The target is rare lipoprotein A from Pseudomonadota: MGLPVSGLASTYSDFFINKMTASGDIYTHAGFTAALLPRERWREVPLGTKLKLTYQGRSVIVKVNDRGAGDGSMARVLDLSRAAYASLTGIPLSAITDKTAGIINLQSIVIVPPNSALGPVSK

The starting binder is a nanobody, numbered sequentially along its chain: EVQLVESGGGLVQPGRSLTLSCAASGSNFESAVMGWYRQAPGKQRELVAAINGGGTDYADSVKGRFTISRDNAKNSIYLQMNSLRPEDTALYYCARIARSPWRKNYWGQGTQVTVSS

Modelled complex:
């Protein structure tokens, strides 16, 4: 599979609003999407793949619609849309800025079926 | 470590063309968001063009005149600048653009473009 079971994630900066992702989608902070880092991992995970991500008891389903080069470290595995980051951290989307956005350590990364609904997972 | 080296700048007359090149080092080049920025004297650095896996983006002031391209085999990006105007005069920087606000961009040292009659 090549996909790690856990790892560090950050979020998209405001620079990318309305810019095209690798899949041809237009990025918005409100979507539930992710870029998979680094390149070797995304070769094995097609664009369109849905992932269930878990952080501190919260889960979200995102669509992998983008790629990234990473930061030279294998520890950072995903960049999350702002909404996905907000869902996992419990911070309201409107309260997150480029200055306040941080990095989180995802406890679980799991491929889910293509018909899975995007967004926060309720129990 | 990522290093970026620009070349191709120079003095040209209005209406002429130049091609800028940027050679990148470091791994995962083809996955990187790359771009060209420029800074005229006394002004802030501004985005000129960016290239992502399947898409490009341009400042309104250069649309239709400038084209960004990428050659993954040579780890290079290019800026084709046509119909140059005096207001295009600036120091042009290659950048590897960070997706996350947590990270800083990588910058080259710049190459000067001067458009003057």
């Amino acid at each position: 599979m090549g996909l790690p079971v856990s790892g560090l994630a950050s979020t998209y900066s405001d620079f990318f609003i309305n810019k095209m992702t690798a899949s041809g989608d237009i990025y918005t902070h409100a979507g539930f999407t992710a870029a998979l880092l680094p390149r070797e991992r995304w070769r094995e995970v097609p664009l369109g793949t849905k992932l269930k991500l878990t952080y501190q008891g919260r889960s979200v389903i995102v669509k992998v619609n983008d790629r990234g080069a990473g930061d030279g470290s294998m520890a950072r595995v995903l960049d999350l849309s702002r909404a996905a980051y907000a869902s996992l951290t419990g911070i309201p989307l409107s309260a997150i800025t480029d200055k306040t956005a941080g990095i989180i350590n995802l406890q679980s990364i799991v491929i889910v079926p293509p018909n899975s609904a995007l967004g926060p997972v309720s129990k | 470590e990522v290093q970026l080296v620009e070349s191709g700048g120079g003095l040209v007359q209005p209406g002429r063309s130049l091609t800028l090149s940027c050679a990148a080092s470091g791994s995962n080049f083809e996955s990187a968001v790359m771009g060209w920025y420029r800074q005229a004297p006394g002004k802030q650095r501004e985005l000129v063009a960016a290239i992502n896996g399947g898409g490009t983006d341009y400042a309104d002031s250069v649309k239709g005149r400038f084209t960004i391209s990428r050659d993954n085999a040579k780890n290079s990006i290019y800026l084709q600048m046509n119909s140059l105007r005096p207001e295009d005069t600036a120091l042009y920087y290659c950048a590897r653009i960070a997706r996350s606000p947590w990270r800083k961009n990588y910058w080259g040292q710049g190459t000067q473009v001067t458009v003057s009659s």

All structures and binding effects here are computed predictions, not measurements.

The binder's Pro101, in the CDR3 loop, rests against the target's Thr11, Ser13 and Asp98. Is the swap P101E enhancing, neutral or detrimental?

Strongly detrimental, by prediction. The variant has no reliable bound pose, so there are no new contacts to read. A longer, negatively charged side chain may be a poor neighbor for Asp98. The starting design remains the parent, the best design so far and the base for the next swap.

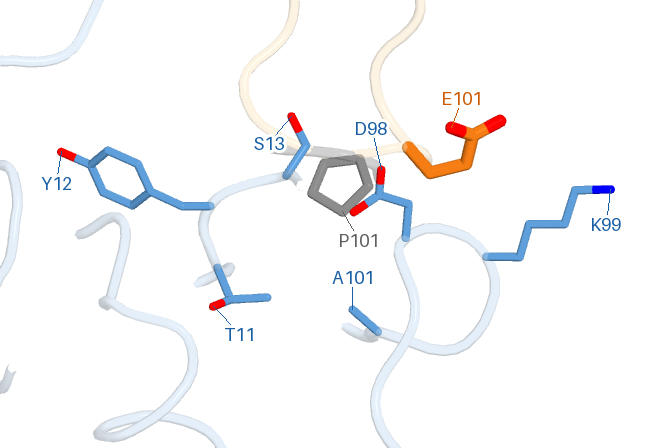
P101E beside target Thr11, Ser13 and Asp98, with the old side chain in gray, the new one in orange and target residues in blue. These views use one predicted model apiece and draw its polar contacts as dashes; a bond that most other predictions lack is treated as absent in the text.

The binder's Arg103 forms a salt bridge with target Asp71 but also sits near the positive charge of target Arg76. If the binder carried R103D, would it bind more strongly?

Yes, predicted binding gets much stronger. Asp103 pairs with Arg76, and the binder's Arg96 takes over the bridge to Asp71. Binder Trp102 also gains contact with target Gly102, while binder Arg99 loses its bridge to target Asp79. The likely benefit is that a repulsion becomes an attraction while Asp71 still has a partner. This variant becomes the parent.

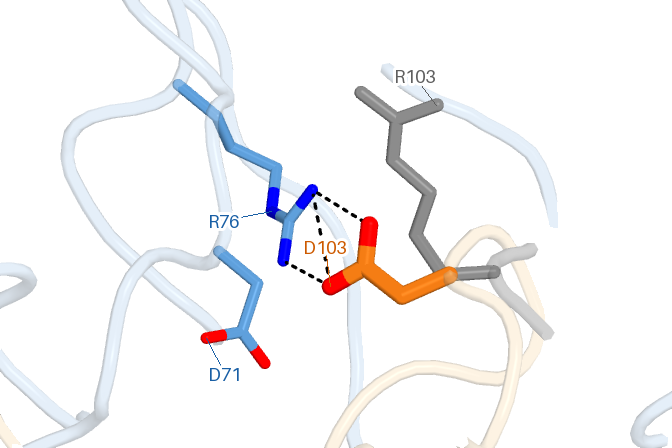
R103D with target Asp71 and Arg76.

In this parent, Pro101 touches the target's Ser13 and Asp98. What does P101N do to affinity?

It lowers predicted affinity sharply. Asn101 stays against Asp98 and hydrogen bonds to its backbone, but the Ser13 contact goes, and binder Asp103 ends up near the like charge of target Asp79. Asparagine may fit this spot less neatly than the compact proline ring, shifting the loop. Proline stays.

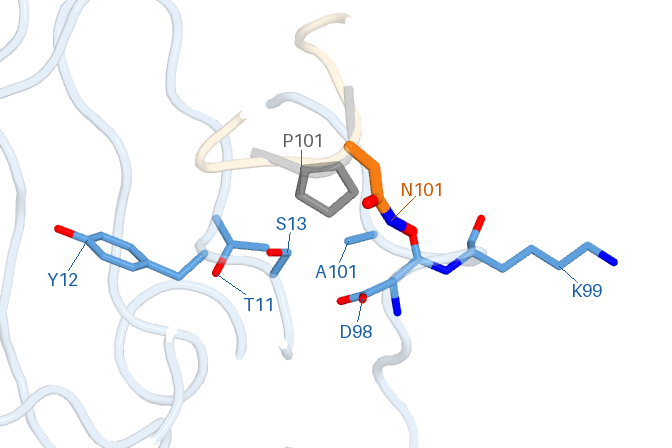
P101N among target Thr11, Ser13 and Asp98.

Binder Arg96 pairs with target Asp71. Binder Arg99 lies against the target's Tyr12, Phe16, Ala35 and Asp79, bridges to Asp66, and hydrogen bonds to Tyr12 and the backbones of Ser13 and Arg67. Do R96M and R99V together help, hurt or make no difference?

They hurt badly in the prediction, which cannot place the binder with confidence. Removing two positive charges that face acidic residues is a plausible cause, though this round cannot divide the blame. Neither swap is kept.

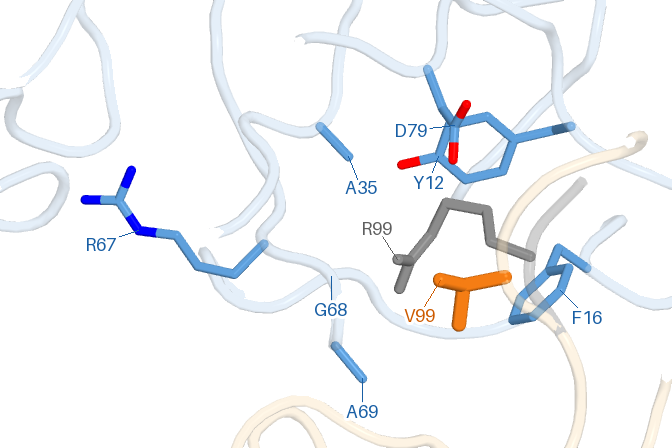
R99V, laid onto the earlier design's pose, with target Tyr12, Phe16, Ala35 and Asp79.

Ser31, in the binder's CDR1, touches target Gly68, and binder Asp103 has its salt bridge to target Arg76. Would S31Y with D103Y strengthen binding?

Yes, modelled binding gets stronger. Tyr31 spreads across the target's Trp42, Arg43, Arg67 and Gly68 and hydrogen bonds to Arg43. Tyr103 gives up the salt bridge and lies against target Asp71, Arg76 and Ile103. The two rings probably help by covering more surface, though neither can be credited alone from this round. Both go into the new parent.

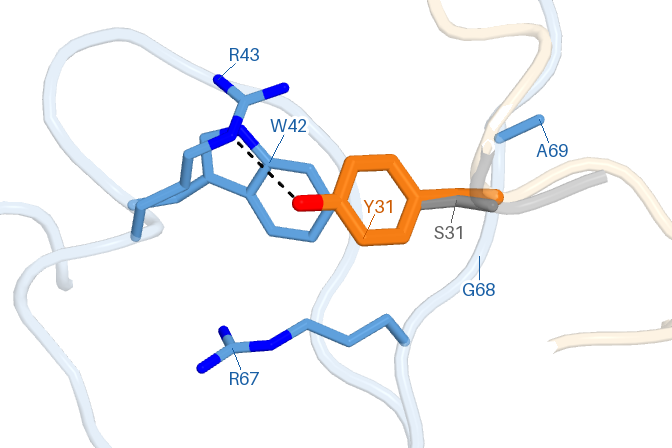
S31Y with target Trp42, Arg43, Arg67 and Gly68.

The binder's Pro101 now sits against target Thr11, Ser13 and Asp98. How does P101T affect affinity?

Predicted affinity falls steeply. Thr101 makes a backbone hydrogen bond with Thr11 and touches target Ser13, Asp98 and Ala101. Elsewhere, binder Arg99 loses target Ala35, and binder Tyr31 loses target Arg43. Threonine branches right beside the backbone, and making room for it may unsettle the loop. The parent is unchanged.

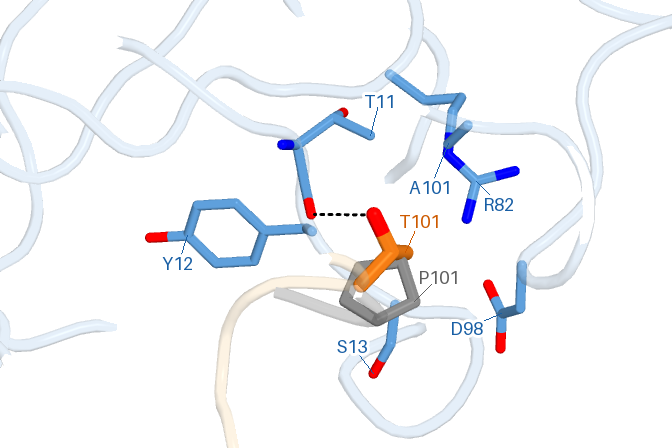
P101T with target Thr11, Ser13, Asp98 and Ala101.

Asp57, in the binder's CDR2, forms a salt bridge with target Lys19, while Pro101 meets target Thr11, Ser13 and Asp98. Is D57L plus P101E enhancing, neutral or detrimental?

The pair is predicted to be very detrimental, and no dependable pose emerges. Leucine cannot keep the charge pair with Lys19, but P101E did similar damage alone in an earlier parent, so the cost of D57L is unknown. Both are dropped.

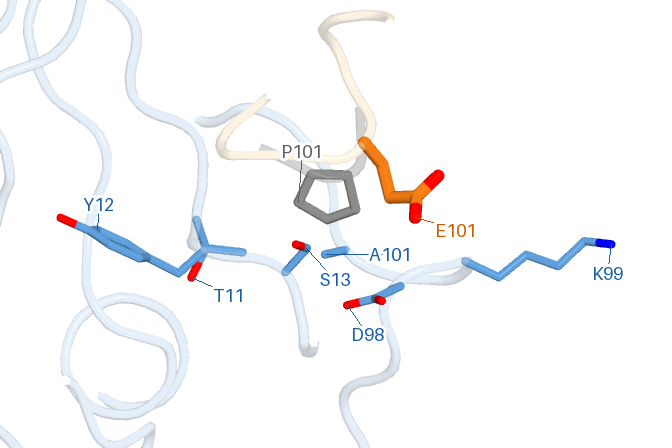
P101E near target Thr11, Ser13, Asp98 and Lys99.

Val33, in the binder's CDR1, leans on target Phe16. If the binder carried V33Y, would it hold on more tightly?

No, it is expected to weaken. Tyr33 reaches target Phe15 and Lys19 as well as Phe16, and binder Arg99 regains its bridge to target Asp79. However, binder Asn28 and Tyr31 lose target Pro38 and Arg43, respectively. The larger ring may push CDR1 out of its preferred seat despite the added contacts. Valine stays.

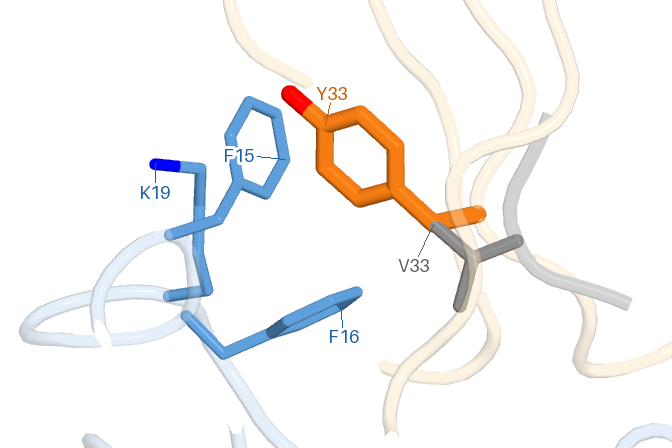
V33Y with target Phe15, Phe16 and Lys19.

Binder Arg99 nestles among the target's Tyr12, Phe16, Ala35 and Asp79, with a salt bridge to Asp66 and hydrogen bonds to the Ser13 and Arg67 backbones. What does R99F do to affinity?

It lowers computed affinity a great deal. Phe99 keeps the packing and the Ser13 bond, and also presses on target Asp66, Gly68 and Ala69. But the salt bridge and the Arg67 bond are gone. Filling this pocket is apparently not enough, probably because its acidic groups need a positive partner. Arginine is retained.

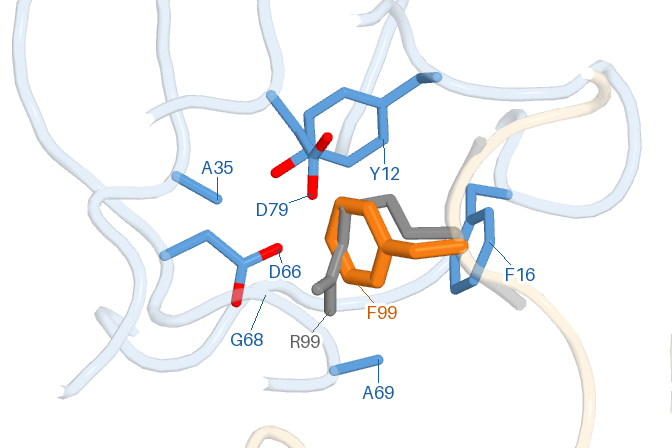
R99F among target Tyr12, Phe16, Asp66 and Asp79.

In the current parent, Arg96 hydrogen bonds to the backbone of target Gly70. Is R96N helpful, neutral or harmful?

Harmful, according to the prediction. Asn96 makes no lasting contact with the target, and the binder's CDR1 loses touch with target Pro38 and Arg43. Asparagine is probably too short to span the gap, and the swap is set aside.

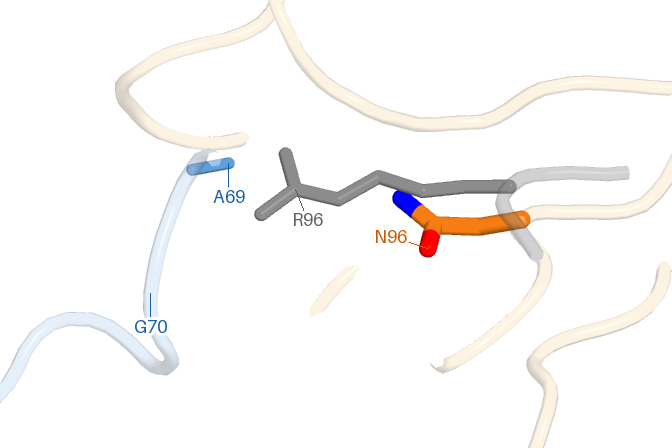
R96N with target Ala69 and Gly70.

R96K replaces the same binder arginine, bonded to target Gly70, with another positive residue. Would binding get stronger?

No, predicted binding weakens instead. Lys96 only grazes target Ala69 and Gly70, and binder Tyr31 parts from target Arg43. Charge alone seems insufficient here: arginine's longer reach and broad hydrogen bonding tip probably matter too. Arg96 stays.

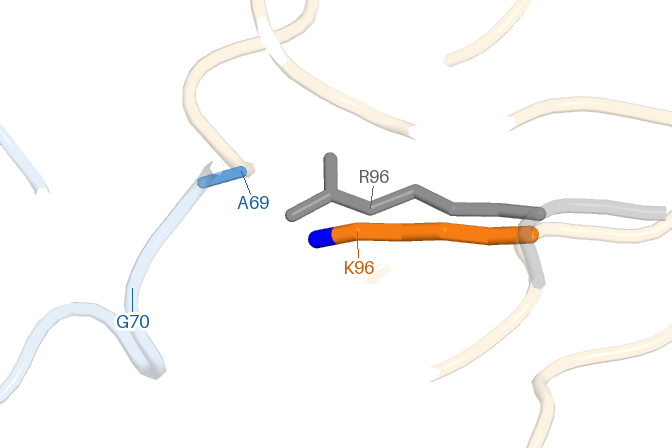
R96K with target Ala69 and Gly70.

Binder Pro101 contacts target Thr11, Ser13 and Asp98, and its neighbor Trp102 covers target Gly102 and Ile103. What do P101S and W102M together do to affinity?

Nothing meaningful; predicted affinity holds steady. Ser101 keeps Ser13 and Asp98 and hydrogen bonds to the Asp98 backbone, while Met102 covers the same residues as tryptophan did. Serine may be small enough to fit where proline does, or one swap may offset the other. With no gain, the parent stands.

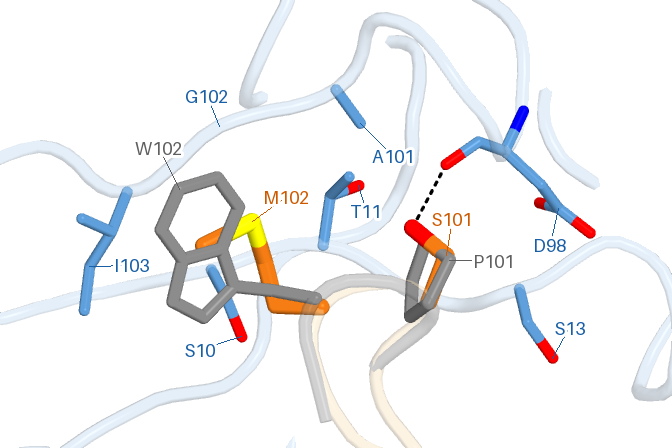
P101S and W102M with target Ser13, Asp98, Gly102 and Ile103.

The binder's Ser100 hydrogen bonds to target Ser10, next to where Pro101 meets target Thr11, Ser13 and Asp98. Is S100G with P101K enhancing, neutral or detrimental?

Severely detrimental in the model. Gly100 loses the hydrogen bond and only brushes Thr11 and Ser13, while Lys101 leaves proline's partners for target Lys99. Glycine may loosen the loop, and lysine may be too long for the site, but their effects cannot be separated. Neither carries forward.

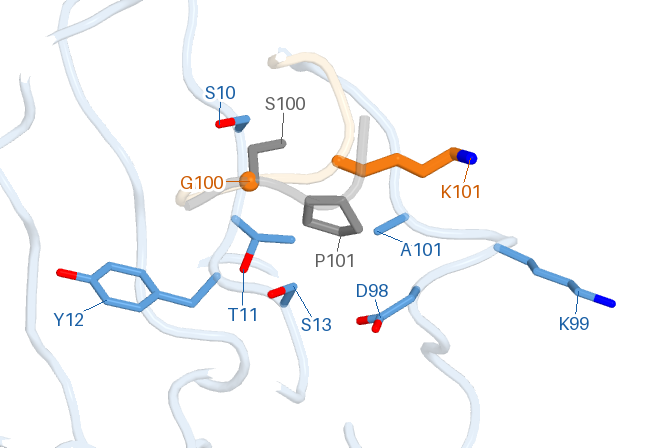
S100G and P101K with target Ser10, Thr11, Ser13 and Lys99.

Glu30, in the binder's CDR1, forms a salt bridge with target Arg43 in this parent. Would E30W tighten binding?

No, binding is predicted to weaken. Trp30 finds no stable partner, and binder Asn28 and Tyr31 lose target Pro38 and Arg43, respectively. The swap seems to surrender a charge pair without gaining any packing, so glutamate stays.

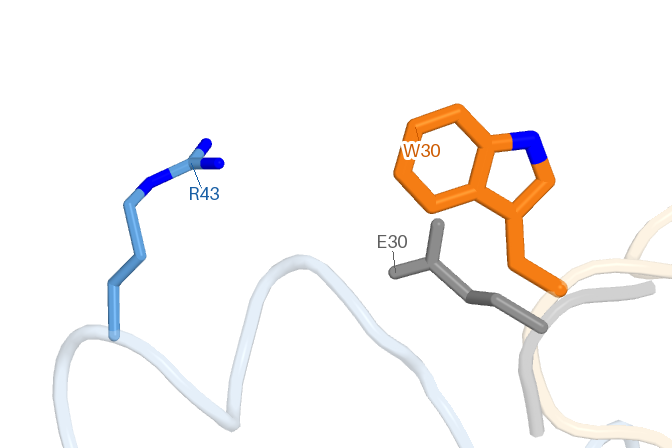
E30W beside target Arg43.

Binder Tyr31 lies across target Trp42, Arg43, Arg67 and Gly68, with a hydrogen bond to Arg43. What does Y31S, a return to the starting residue, do to affinity?

It lowers modelled affinity. Ser31 touches target Trp42, Gly68 and Ala69 but reaches neither arginine. Because binder Tyr103 is still present, this round isolates position 31 and indicates that its tyrosine contributes in its own right, probably through broader packing. Tyr31 is kept.

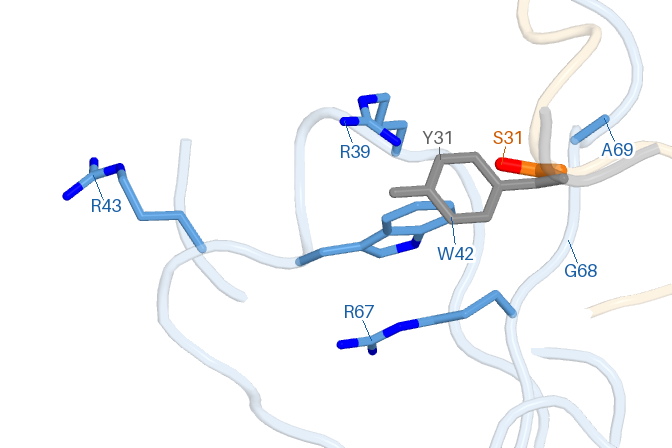
Y31S with target Trp42, Arg43, Arg67 and Gly68.

The binder's Trp102 rests on target Gly102 and Ile103. Does W102Y enhance binding, harm it or leave it alone?

It enhances predicted binding, and this variant becomes the parent. Tyr102 touches the same two residues, so the contacts do not explain the gain. Binder Tyr31 even loses target Arg43, which suggests that this loss alone does not account for the earlier setbacks.

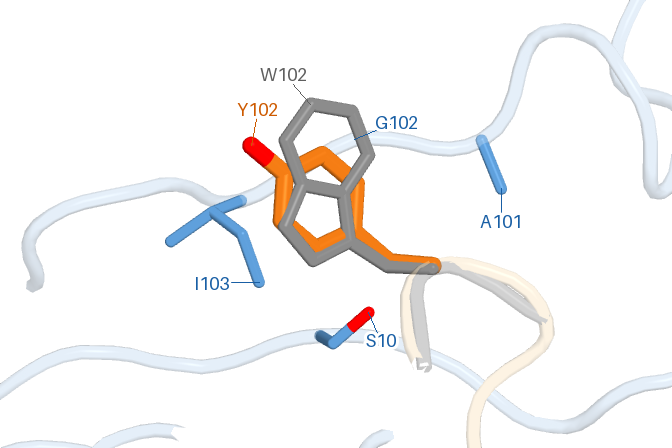
W102Y with target Gly102 and Ile103.

Binder Arg99 still fills the pocket lined by target Tyr12, Phe16, Ala35 and Asp79, bonding to Asp66 and the Ser13 and Arg67 backbones. If the binder carried R99S, would binding get stronger?

No, it is predicted to become far weaker. Ser99 keeps Ser13 and Phe16 and hydrogen bonds to target Arg76 and Asp79, but the salt bridge and most of the packing vanish. Binder Asn28 also lets go of target Ala69. Serine probably lacks both the reach and the charge this pocket favors, and arginine stays.

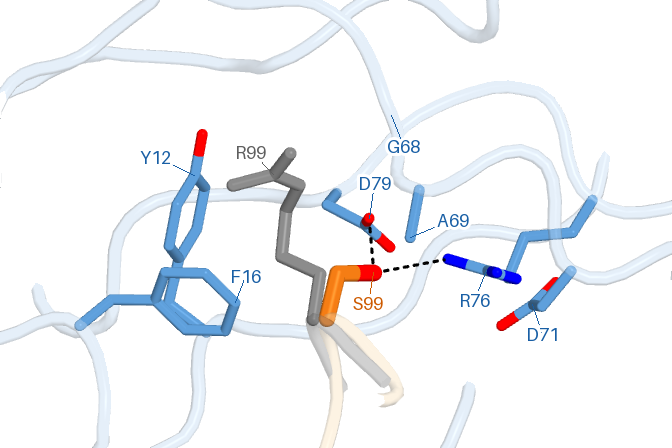
R99S with target Tyr12, Phe16, Arg76 and Asp79.

The binder's Val33 sits against target Phe16. What does V33I, which adds a single carbon, do to affinity?

It cuts predicted affinity sharply. Ile33 still touches Phe16, but binder Arg96 and Tyr106 lose target Asp71, and binder Tyr103 loses target Gly72. The local contact does not explain so large a drop, though extra bulk here may alter how CDR3 sits. The parent keeps valine.

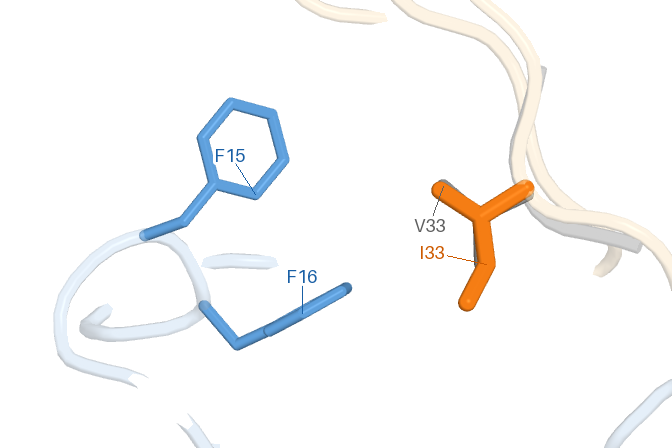
V33I with target Phe15 and Phe16.

The best design overall comes from the W102Y round and differs from the start by S31Y, W102Y and R103Y. It has a confidently modelled interface and is predicted to bind far better than the starting nanobody.

Its sequence is: EVQLVESGGGLVQPGRSLTLSCAASGSNFEYAVMGWYRQAPGKQRELVAAINGGGTDYADSVKGRFTISRDNAKNSIYLQMNSLRPEDTALYYCARIARSPYYKNYWGQGTQVTVSS

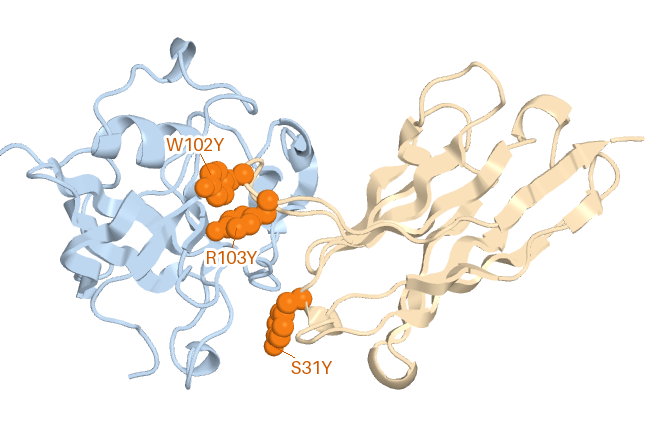
The whole final complex, with the target in pale blue, the binder in pale orange and the side chains changed from the start as orange spheres.

Against this target, the predictions favor a binder anchored by arginine at position 99, whose long side chain packs by the target's Tyr12 and Phe16 while its charged tip pairs with Asp66. Neither an aromatic ring nor a small polar group substitutes for it. A second arginine at binder position 96 reaches target Gly70 or Asp71, and does better than lysine or asparagine.

Around that anchor, they favor binder tyrosines: at 31 against target Arg67 and Gly68, at 102 against target Gly102 and Ile103, and at 103 against target Arg76. Tyr103 is never tested alone, and aspartate also suits that position, so the safest lesson is to avoid a positive charge beside Arg76. The modelled interface also retains binder Leu47 and Ile97 on target Phe15, binder Asp57 paired with target Lys19, and hydrogen bonds from binder Asn28, Asn52 and Ser100, although no round isolates their value.

Elsewhere, the predictions favor restraint. Binder position 33 does best with valine, and position 30 prefers glutamate to tryptophan. Position 101 suits a compact proline, with serine tolerated alongside W102M, while every variant carrying a longer or branched side chain there fares much worse. Added bulk at these positions is best avoided, even when it brings new contacts.